# Designing a minibinder against a Lactobacillaceae methyltransferase domain protein

The target was a methylated-DNA-[protein]-cysteine S-methyltransferase DNA binding domain-containing protein from Lactobacillaceae.

Target sequence: MKKIFWDEVKFHKVKFYFTVTPAGINFINNPNTGISNIYNFYPKLDAEFKLGDTTTKPYRKELAQYLSGKRTTFDLPVDIDEDADTQRIYQLIQQIPYGTTTNLIDFCKQHELDTKQVKKAILTNPLIIWIPTHRIVGIDYAASYRKVADLNYYLIQLEQSNY

Starting 66-residue minibinder: NDVDENGNITKISALKVMAKAYPKLSKKAIKSIYKQLIGETEDDAKVTPKEFKMLMQRARAEAAAQ

Structure prediction before any mutation:
């Protein structure tokens, strides 16, 4: 059984919950969900959840700085439990500069990636914001993802207004 | 309370069980715990066994802090 620390970050009317393992941040909740949203991304997770302490404070600070427009990159470790192909896709997405976007088709062509595989990685991103999948546009979101699409638009506007 | 074929209960049943198990918690505190762990859902929304375990653990910790 893993020990996972959770905490929240709030900026204006926007609130997120996140979790941190001993190796790094591994989850931020999608809009209109709570901490249990983590099980949609890590369905085999067997963990004890503890309210944040000194371990979560540095991550909360970086998220707060980003949401306020004062931070353009994240410096703390990430602990994503994903296969190697998905981790590579996220690494490439992290190379998209703050305040910019790229189209899904162009991104996949540039990196010789399968469009379906990249779209799946984007739609199942367990660590939104920190892994900047919002910087990839041109995805036709199903109605069930409308709140995610709205958040992505907000994050794009936030970055562009501060770049 | 009303458990379906997958072991799920409703939001309303989960809130009632939490209130009965931890009577020191206000109804507002119980609803706040639910929103924090699960989010905004309809009264008949399903709560999985893992989610319910999280709710009860959080309610226990909150009640102990009173």
């Amino acid at each position: 059984m893993k020990k996972i620390f959770w905490d929240e970050v709030k900026f204006h009317k926007v609130k997120f919950y996140f979790t941190v393992t001993p190796a790094g941040i591994n989850f931020i909740n999608n809009p209109n969900t709570g901490i249990s949203n983590i099980y949609n991304f890590y369905p085999k997770l067997d963990a004890e959840f503890k309210l944040g302490d000194t371990t979560t404070k540095p991550y909360r600070k970086e998220l707060a700085q980003y949401l306020s427009g004062k931070r353009t990159t994240f410096d703390l470790p990430v602990d994503i439990d994903e296969d190697a192909d998905t981790q590579r896709i996220y690494q490439l997405i992290q190379q998209i500069p703050y305040g910019t976007t790229t189209n899904l088709i162009d991104f996949c062509k540039q990196h010789e990636l399968d469009t379906k595989q990249v779209k799946k990685a984007i739609l199942t991103n367990p660590l939104i914001i920190w892994i900047p999948t919002h910087r990839i546009v041109g995805i036709d979101y199903a109605a069930s993802y409308r709140k995610v699409a709205d958040l992505n638009y907000y994050l794009i506007q936030l970055e562009q207004s501060n770049y | 309370n009303d458990v379906d074929e997958n072991g799920n209960i409703t939001k309303i049943s989960a809130l009632k069980v939490m209130a009965k198990a931890y009577p020191k918690l206000s109804k507002k505190a119980i609803k706040s715990i639910y929103k924090q762990l699960i989010g905004e859902t309809e009264d008949d929304a399903k709560v999985t066994p893992k989610e319910f375990k999280m709710l009860m653990q959080r309610a226990r910790a909150e009640a102990a802090a009173q």

The target site combined strand residues such as W6, Y17 and F49, helical I35, S36 and Y39, and neighbouring loops. Binder helix 2 met it largely through backbone hydrogen bonds from Q36, L37 and I38, while helix 3 contributed K50, E51 and M54. All structures and binding outcomes here were computed, and none was measured experimentally.

Each variant carried substitutions in the binder and was compared with the working design, the best found up to that point.

## 1. Q36I/L37A

Q36I/L37A ranked lower than the starting design. In helix 2, Q36 had rested against target W6 and Y17, and L37 had made backbone hydrogen bonds with target I35 and S36. The variant could not be placed reliably, leaving its contacts unknown.

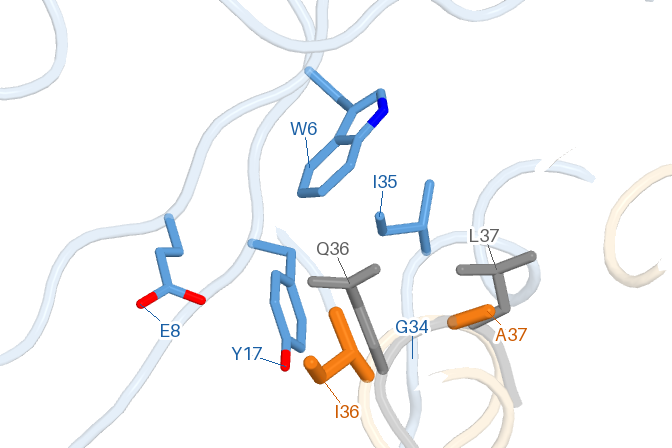
Q36I/L37A overlaid on the earlier pose near target W6, Y17 and I35, with old side chains gray, new ones orange and target residues blue. Throughout, dashed lines are the polar contacts of just the one model drawn; a bond that most other predictions lack is treated as absent in the text.

## 2. Q36Y/L37K/K50R

Computed binding fell sharply with Q36Y/L37K/K50R. Besides altering helix 2, it replaced K50, which had lain against target Y39 and hydrogen-bonded to the backbone of target P43 and L45. No dependable pose emerged, and no single substitution could be blamed.

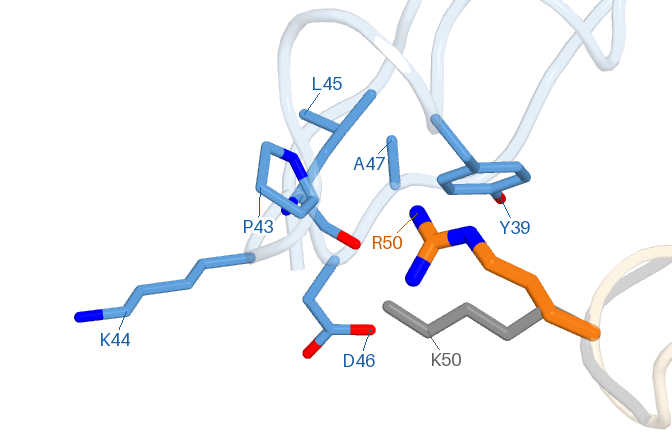
K50R overlaid on the earlier pose near target Y39, P43 and L45.

## 3. Q36R/K50R

Q36R/K50R was predicted to bind better and became the working design. R36 preserved the glutamine's contacts. R50 retained target Y39 and P43 but lost the bond to L45, while binder E40 gained a backbone hydrogen bond with target N32. Arginine can plausibly replace either residue because it also pairs a long stem with a polar tip, but the credit could not be divided.

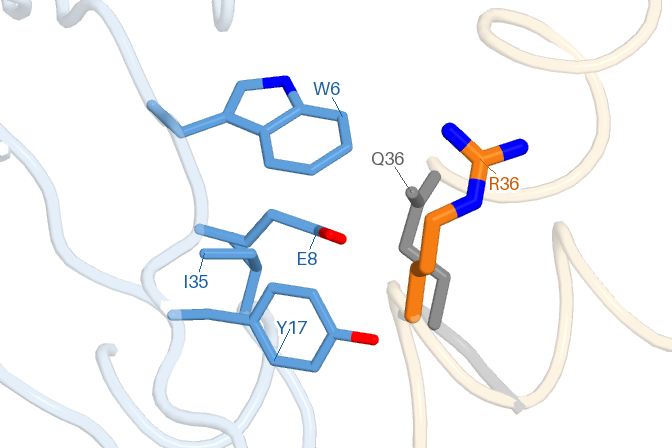
Q36R beside target W6, Y17 and I35.

## 4. L37G/E51I/R58E

L37G/E51I/R58E left the ranking about the same and was not kept. G37 maintained the backbone bonds. In helix 3, I51 gave up a hydrogen bond to target S36 but added packing on target Y39, and E58 hydrogen-bonded to target W6. Binder M54 lost target Y39, and E40 lost its new bond, so gains and losses may have cancelled.

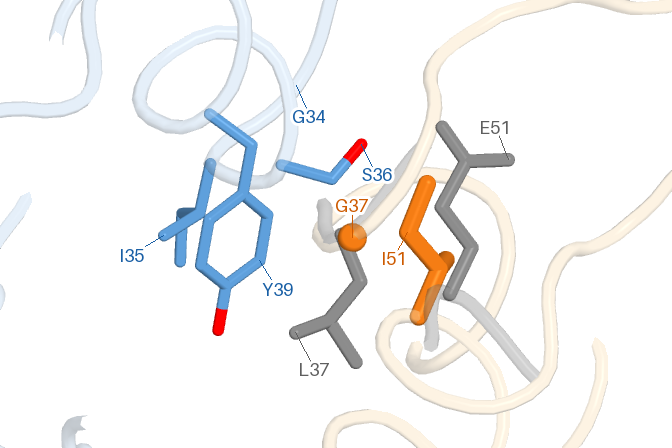
L37G/E51I near target I35, S36 and Y39.

## 5. L37Y/G39E/R50Y

L37Y/G39E/R50Y ranked far lower, with no trustworthy pose. Binder G39, a loop residue, had only grazed target N32, T33 and G34. Adding a side chain there and two aromatic rings elsewhere may have crowded the interface.

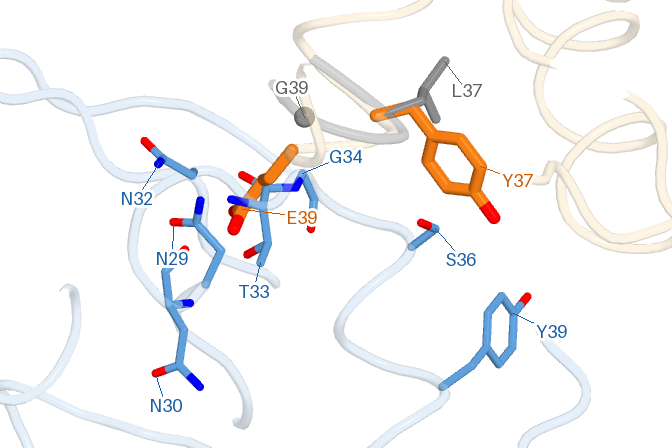
L37Y/G39E overlaid on the earlier pose near target N32, T33, G34 and S36.

## 6. L37Y/R50L

Even with G39 intact, L37Y/R50L was predicted to bind much worse, and its placement was uncertain. Leucine's side chain cannot supply R50's hydrogen bond to target P43, although tyrosine at binder position 37 could equally have been responsible.

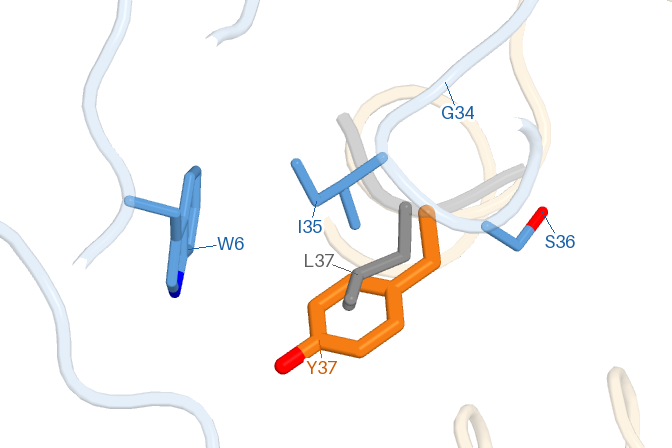
L37Y near target W6, I35 and S36.

## 7. K35V

K35V made no appreciable difference to computed binding and was set aside. Both side chains at this helix 2 position merely brushed target G34, so there was apparently little to lose.

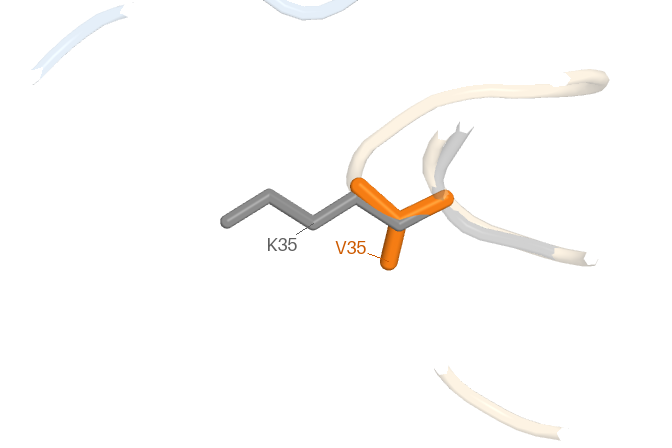
K35V, with no target residue close enough to draw.

## 8. G39M/R50G/E51D

Computed binding dropped steeply for G39M/R50G/E51D. The binder adopted a different pose, in which none of the three positions held a stable target contact. Removing R50's side chain and shortening E51 may have undone helix 3's hold on target Y39, P43 and S36, though G39M could also have contributed.

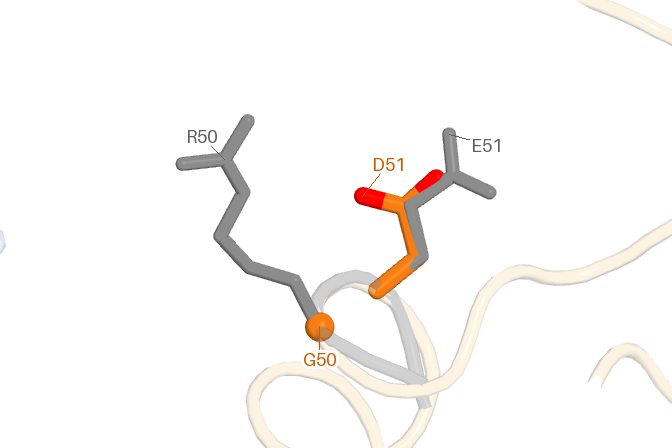
R50G/E51D with the old binder overlaid on the new pose and no target residue close enough to draw.

## 9. L37A/E51R/M54F

L37A/E51R/M54F ranked much lower and yielded no reliable complex. Flexible M54 in helix 3 had fitted against target S36, Y39 and F49, where a rigid ring might fit less easily. However, the charge reversal at 51 and the truncation at 37 confounded that reading.

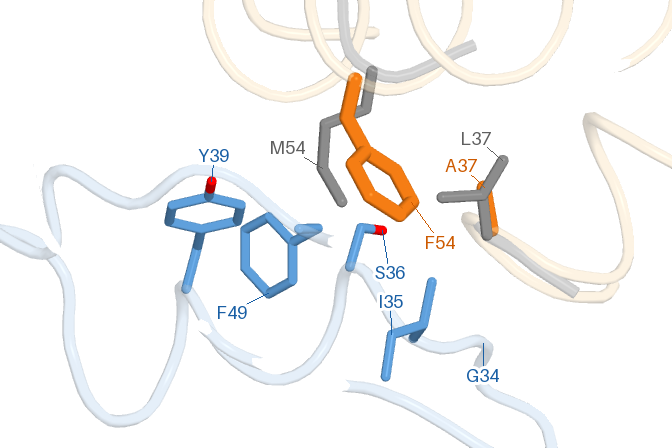
L37A/M54F near target I35, S36, Y39 and F49.

## 10. R58E

R58E alone ranked level with the working design and was not retained. R58 had skimmed target W6 and L51, and E58 made no lasting contact, lacking the hydrogen bond seen in variant 4. Charge seemed unimportant at this edge.

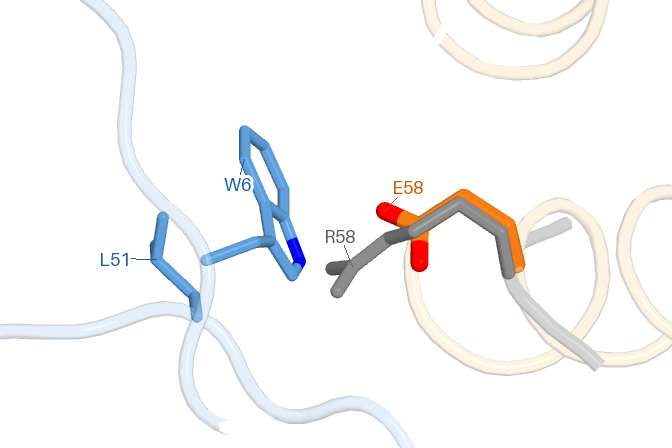
R58E near target W6 and L51.

## 11. L37Y/E51Q

L37Y/E51Q was predicted to bind far worse, without a credible pose. Glutamine could in principle preserve E51's hydrogen bond to target S36, and isoleucine had been accommodated there. Suspicion therefore fell on L37Y, shared with variants 5 and 6.

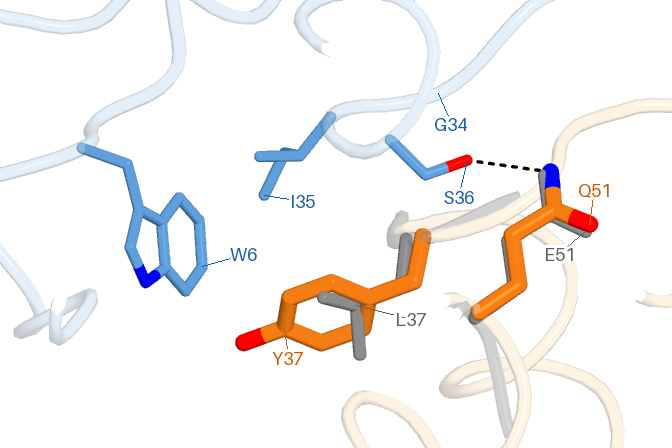
L37Y/E51Q near target W6, I35 and S36.

## 12. L37A

On its own, L37A sent computed binding far down and left the pose unresolved. It might therefore account for the losses in variants 1 and 9. Yet L37's hydrogen bonds were made by its backbone, and the smaller glycine had been tolerated in variant 4, so the contacts did not explain this result.

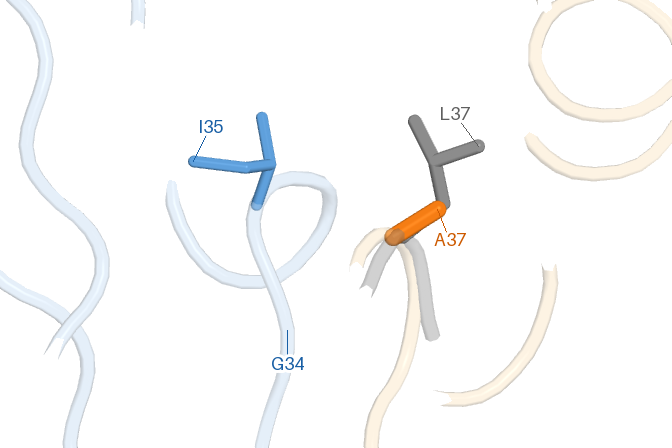
L37A overlaid on the earlier pose near target G34 and I35.

## 13. E40Q

The ranking held steady with E40Q, which was not adopted. This loop residue bonded to target N32 through its backbone, and glutamine did the same, suggesting that the charge was dispensable.

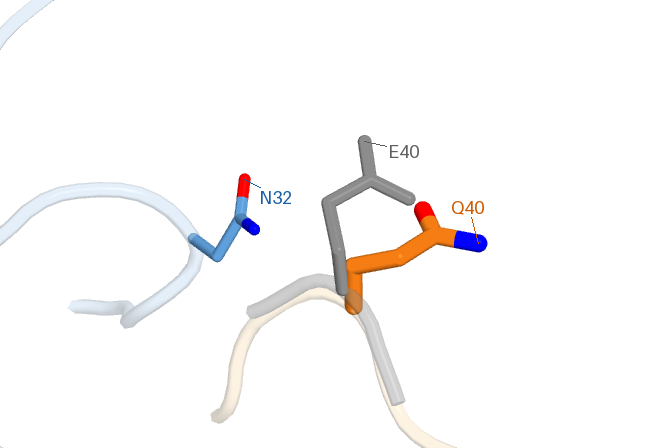
E40Q beside target N32.

## 14. L37M

L37M ranked far higher and became the working design. M37 kept the backbone bonds with target I35 and S36 and added packing against target W6 and I35, while binder R36 lost contact with W6. Methionine's unbranched, flexible chain probably reached a hydrophobic surface that leucine could not.

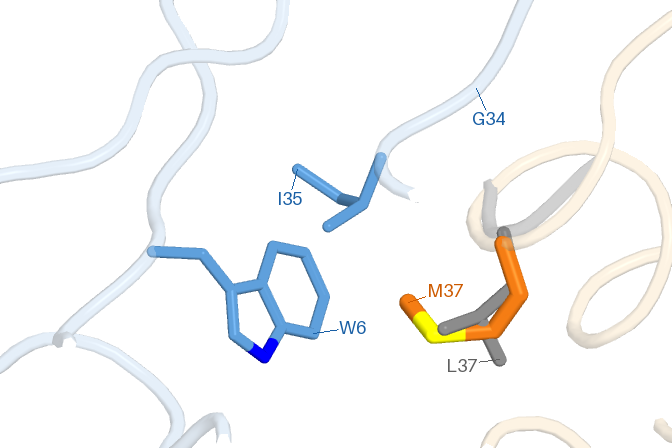
L37M beside target W6, G34 and I35.

## 15. S32K/K35E/R36Q

Computed binding went up with S32K/K35E/R36Q, and all three helix 2 substitutions joined the working design. E35 formed a salt bridge with target K15, where lysine had offered a like charge. The restored Q36 touched target W6 as well as Y17, while position 32 stayed off the interface. Either new contact could have helped, but neither was isolated.

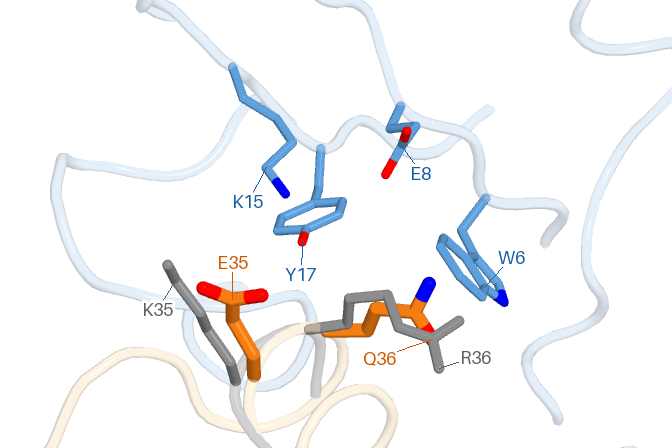
K35E/R36Q near target W6, K15 and Y17.

## 16. I38V/A63D

I38V/A63D was predicted to bind about as well and was not carried forward. V38 preserved the backbone hydrogen bond from helix 2 to target G34, and position 63 in helix 3 made no persistent contact before or after.

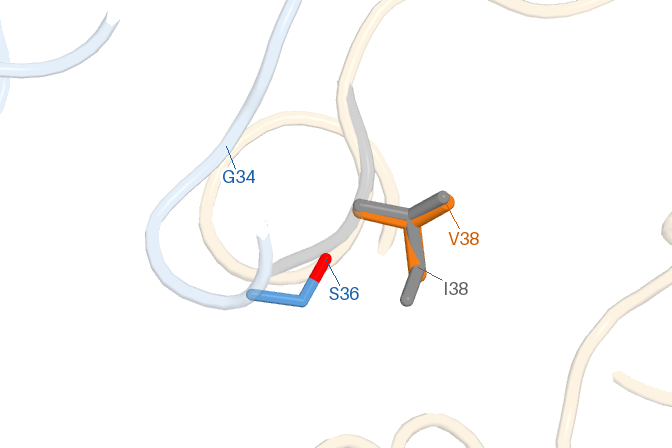
I38V near target G34 and S36.

## 17. D2L/I38V

D2L/I38V ranked alongside the working design, which stayed in place. Binder loop position 2 remained away from the interface, and V38 again bonded to target G34. Isoleucine's extra carbon appeared to add little.

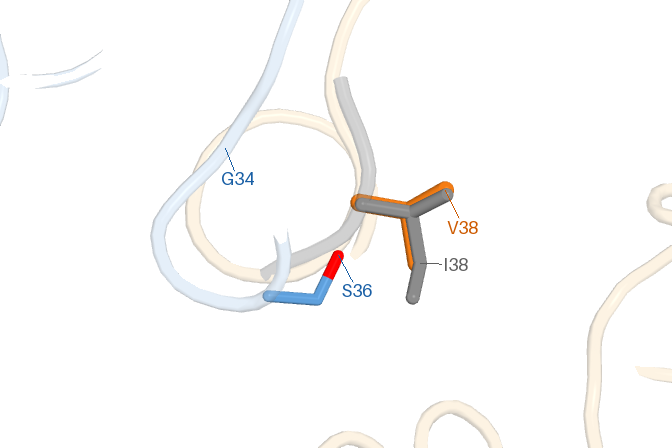
I38V, from the D2L/I38V variant, near target G34 and S36.

## 18. S13N/E40P

Computed binding barely moved with S13N/E40P, so it was not kept. Position 13 in helix 1 had no stable contact either way. Proline, lacking a backbone NH, still packed against target N32 but lost the hydrogen bond. Binder E35's salt bridge also disappeared, suggesting that neither interaction was essential.

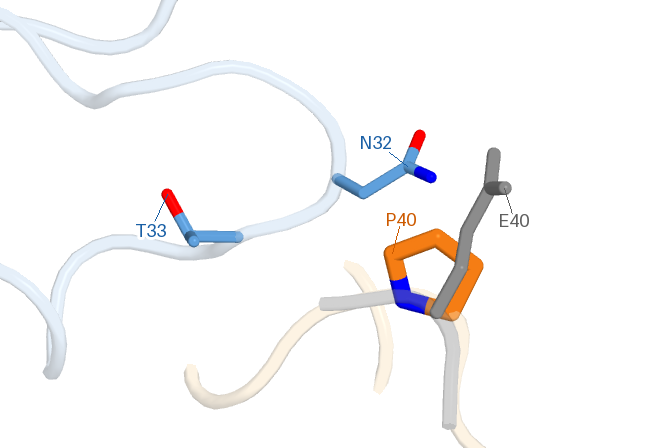
E40P beside target N32 and T33.

## 19. G39W

G39W ranked far lower and could not be positioned with confidence. Glycine had lain lightly against target N32, T33 and G34. Variants 5 and 8 had also replaced it and fallen sharply, so this loop may need glycine's small size or backbone freedom.

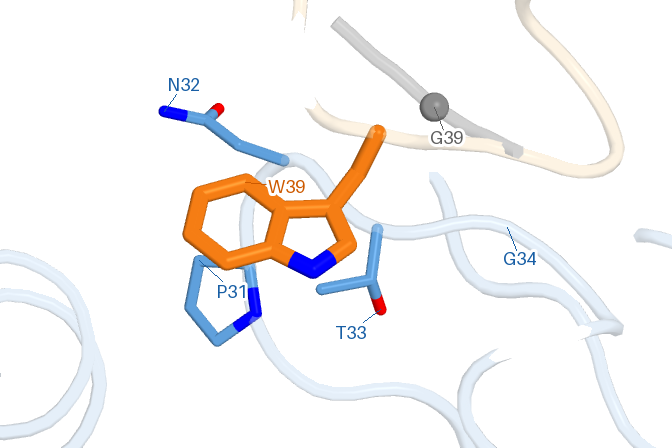
G39W overlaid on the earlier pose near target N32, T33 and G34.

## The final design and the target's preferences

The best design was variant 15, which differed from the start by S32K/K35E/L37M/K50R. It was predicted to bind far better, with a confidently modelled interface.

Final sequence: NDVDENGNITKISALKVMAKAYPKLSKKAIKKIYEQMIGETEDDAKVTPREFKMLMQRARAEAAAQ

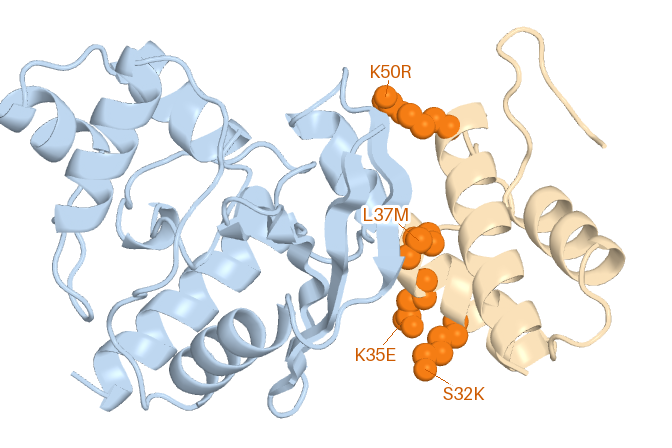
The final complex, with the target pale blue, the binder pale orange and side chains that differ from the start as orange spheres.

The predictions favored a binder whose residues 36 to 38 made backbone hydrogen bonds with target G34, I35 and S36. Methionine at binder position 37, reaching target W6 and I35, gave the clearest gain. Position 36 suited a long polar side chain, glutamine or arginine, against target Y17. Glutamate at 35 could pair with target K15, but appeared optional.

In helix 3, the favored arrangement placed arginine or lysine at 50, across target Y39 and bonded to the P43 backbone, with hydrophobic M54 against target I35, S36, Y39 and F49. Glutamate at 51 bonded to target S36, although isoleucine was tolerated in one combination. Binder positions 38, 40 and 58 accepted the changes tried.

The predictions argued most directly against alanine at binder position 37 and tryptophan in place of G39. From combined substitutions only, they also discouraged tyrosine or lysine at 37, other replacements for G39, and losing the long basic side chain at 50.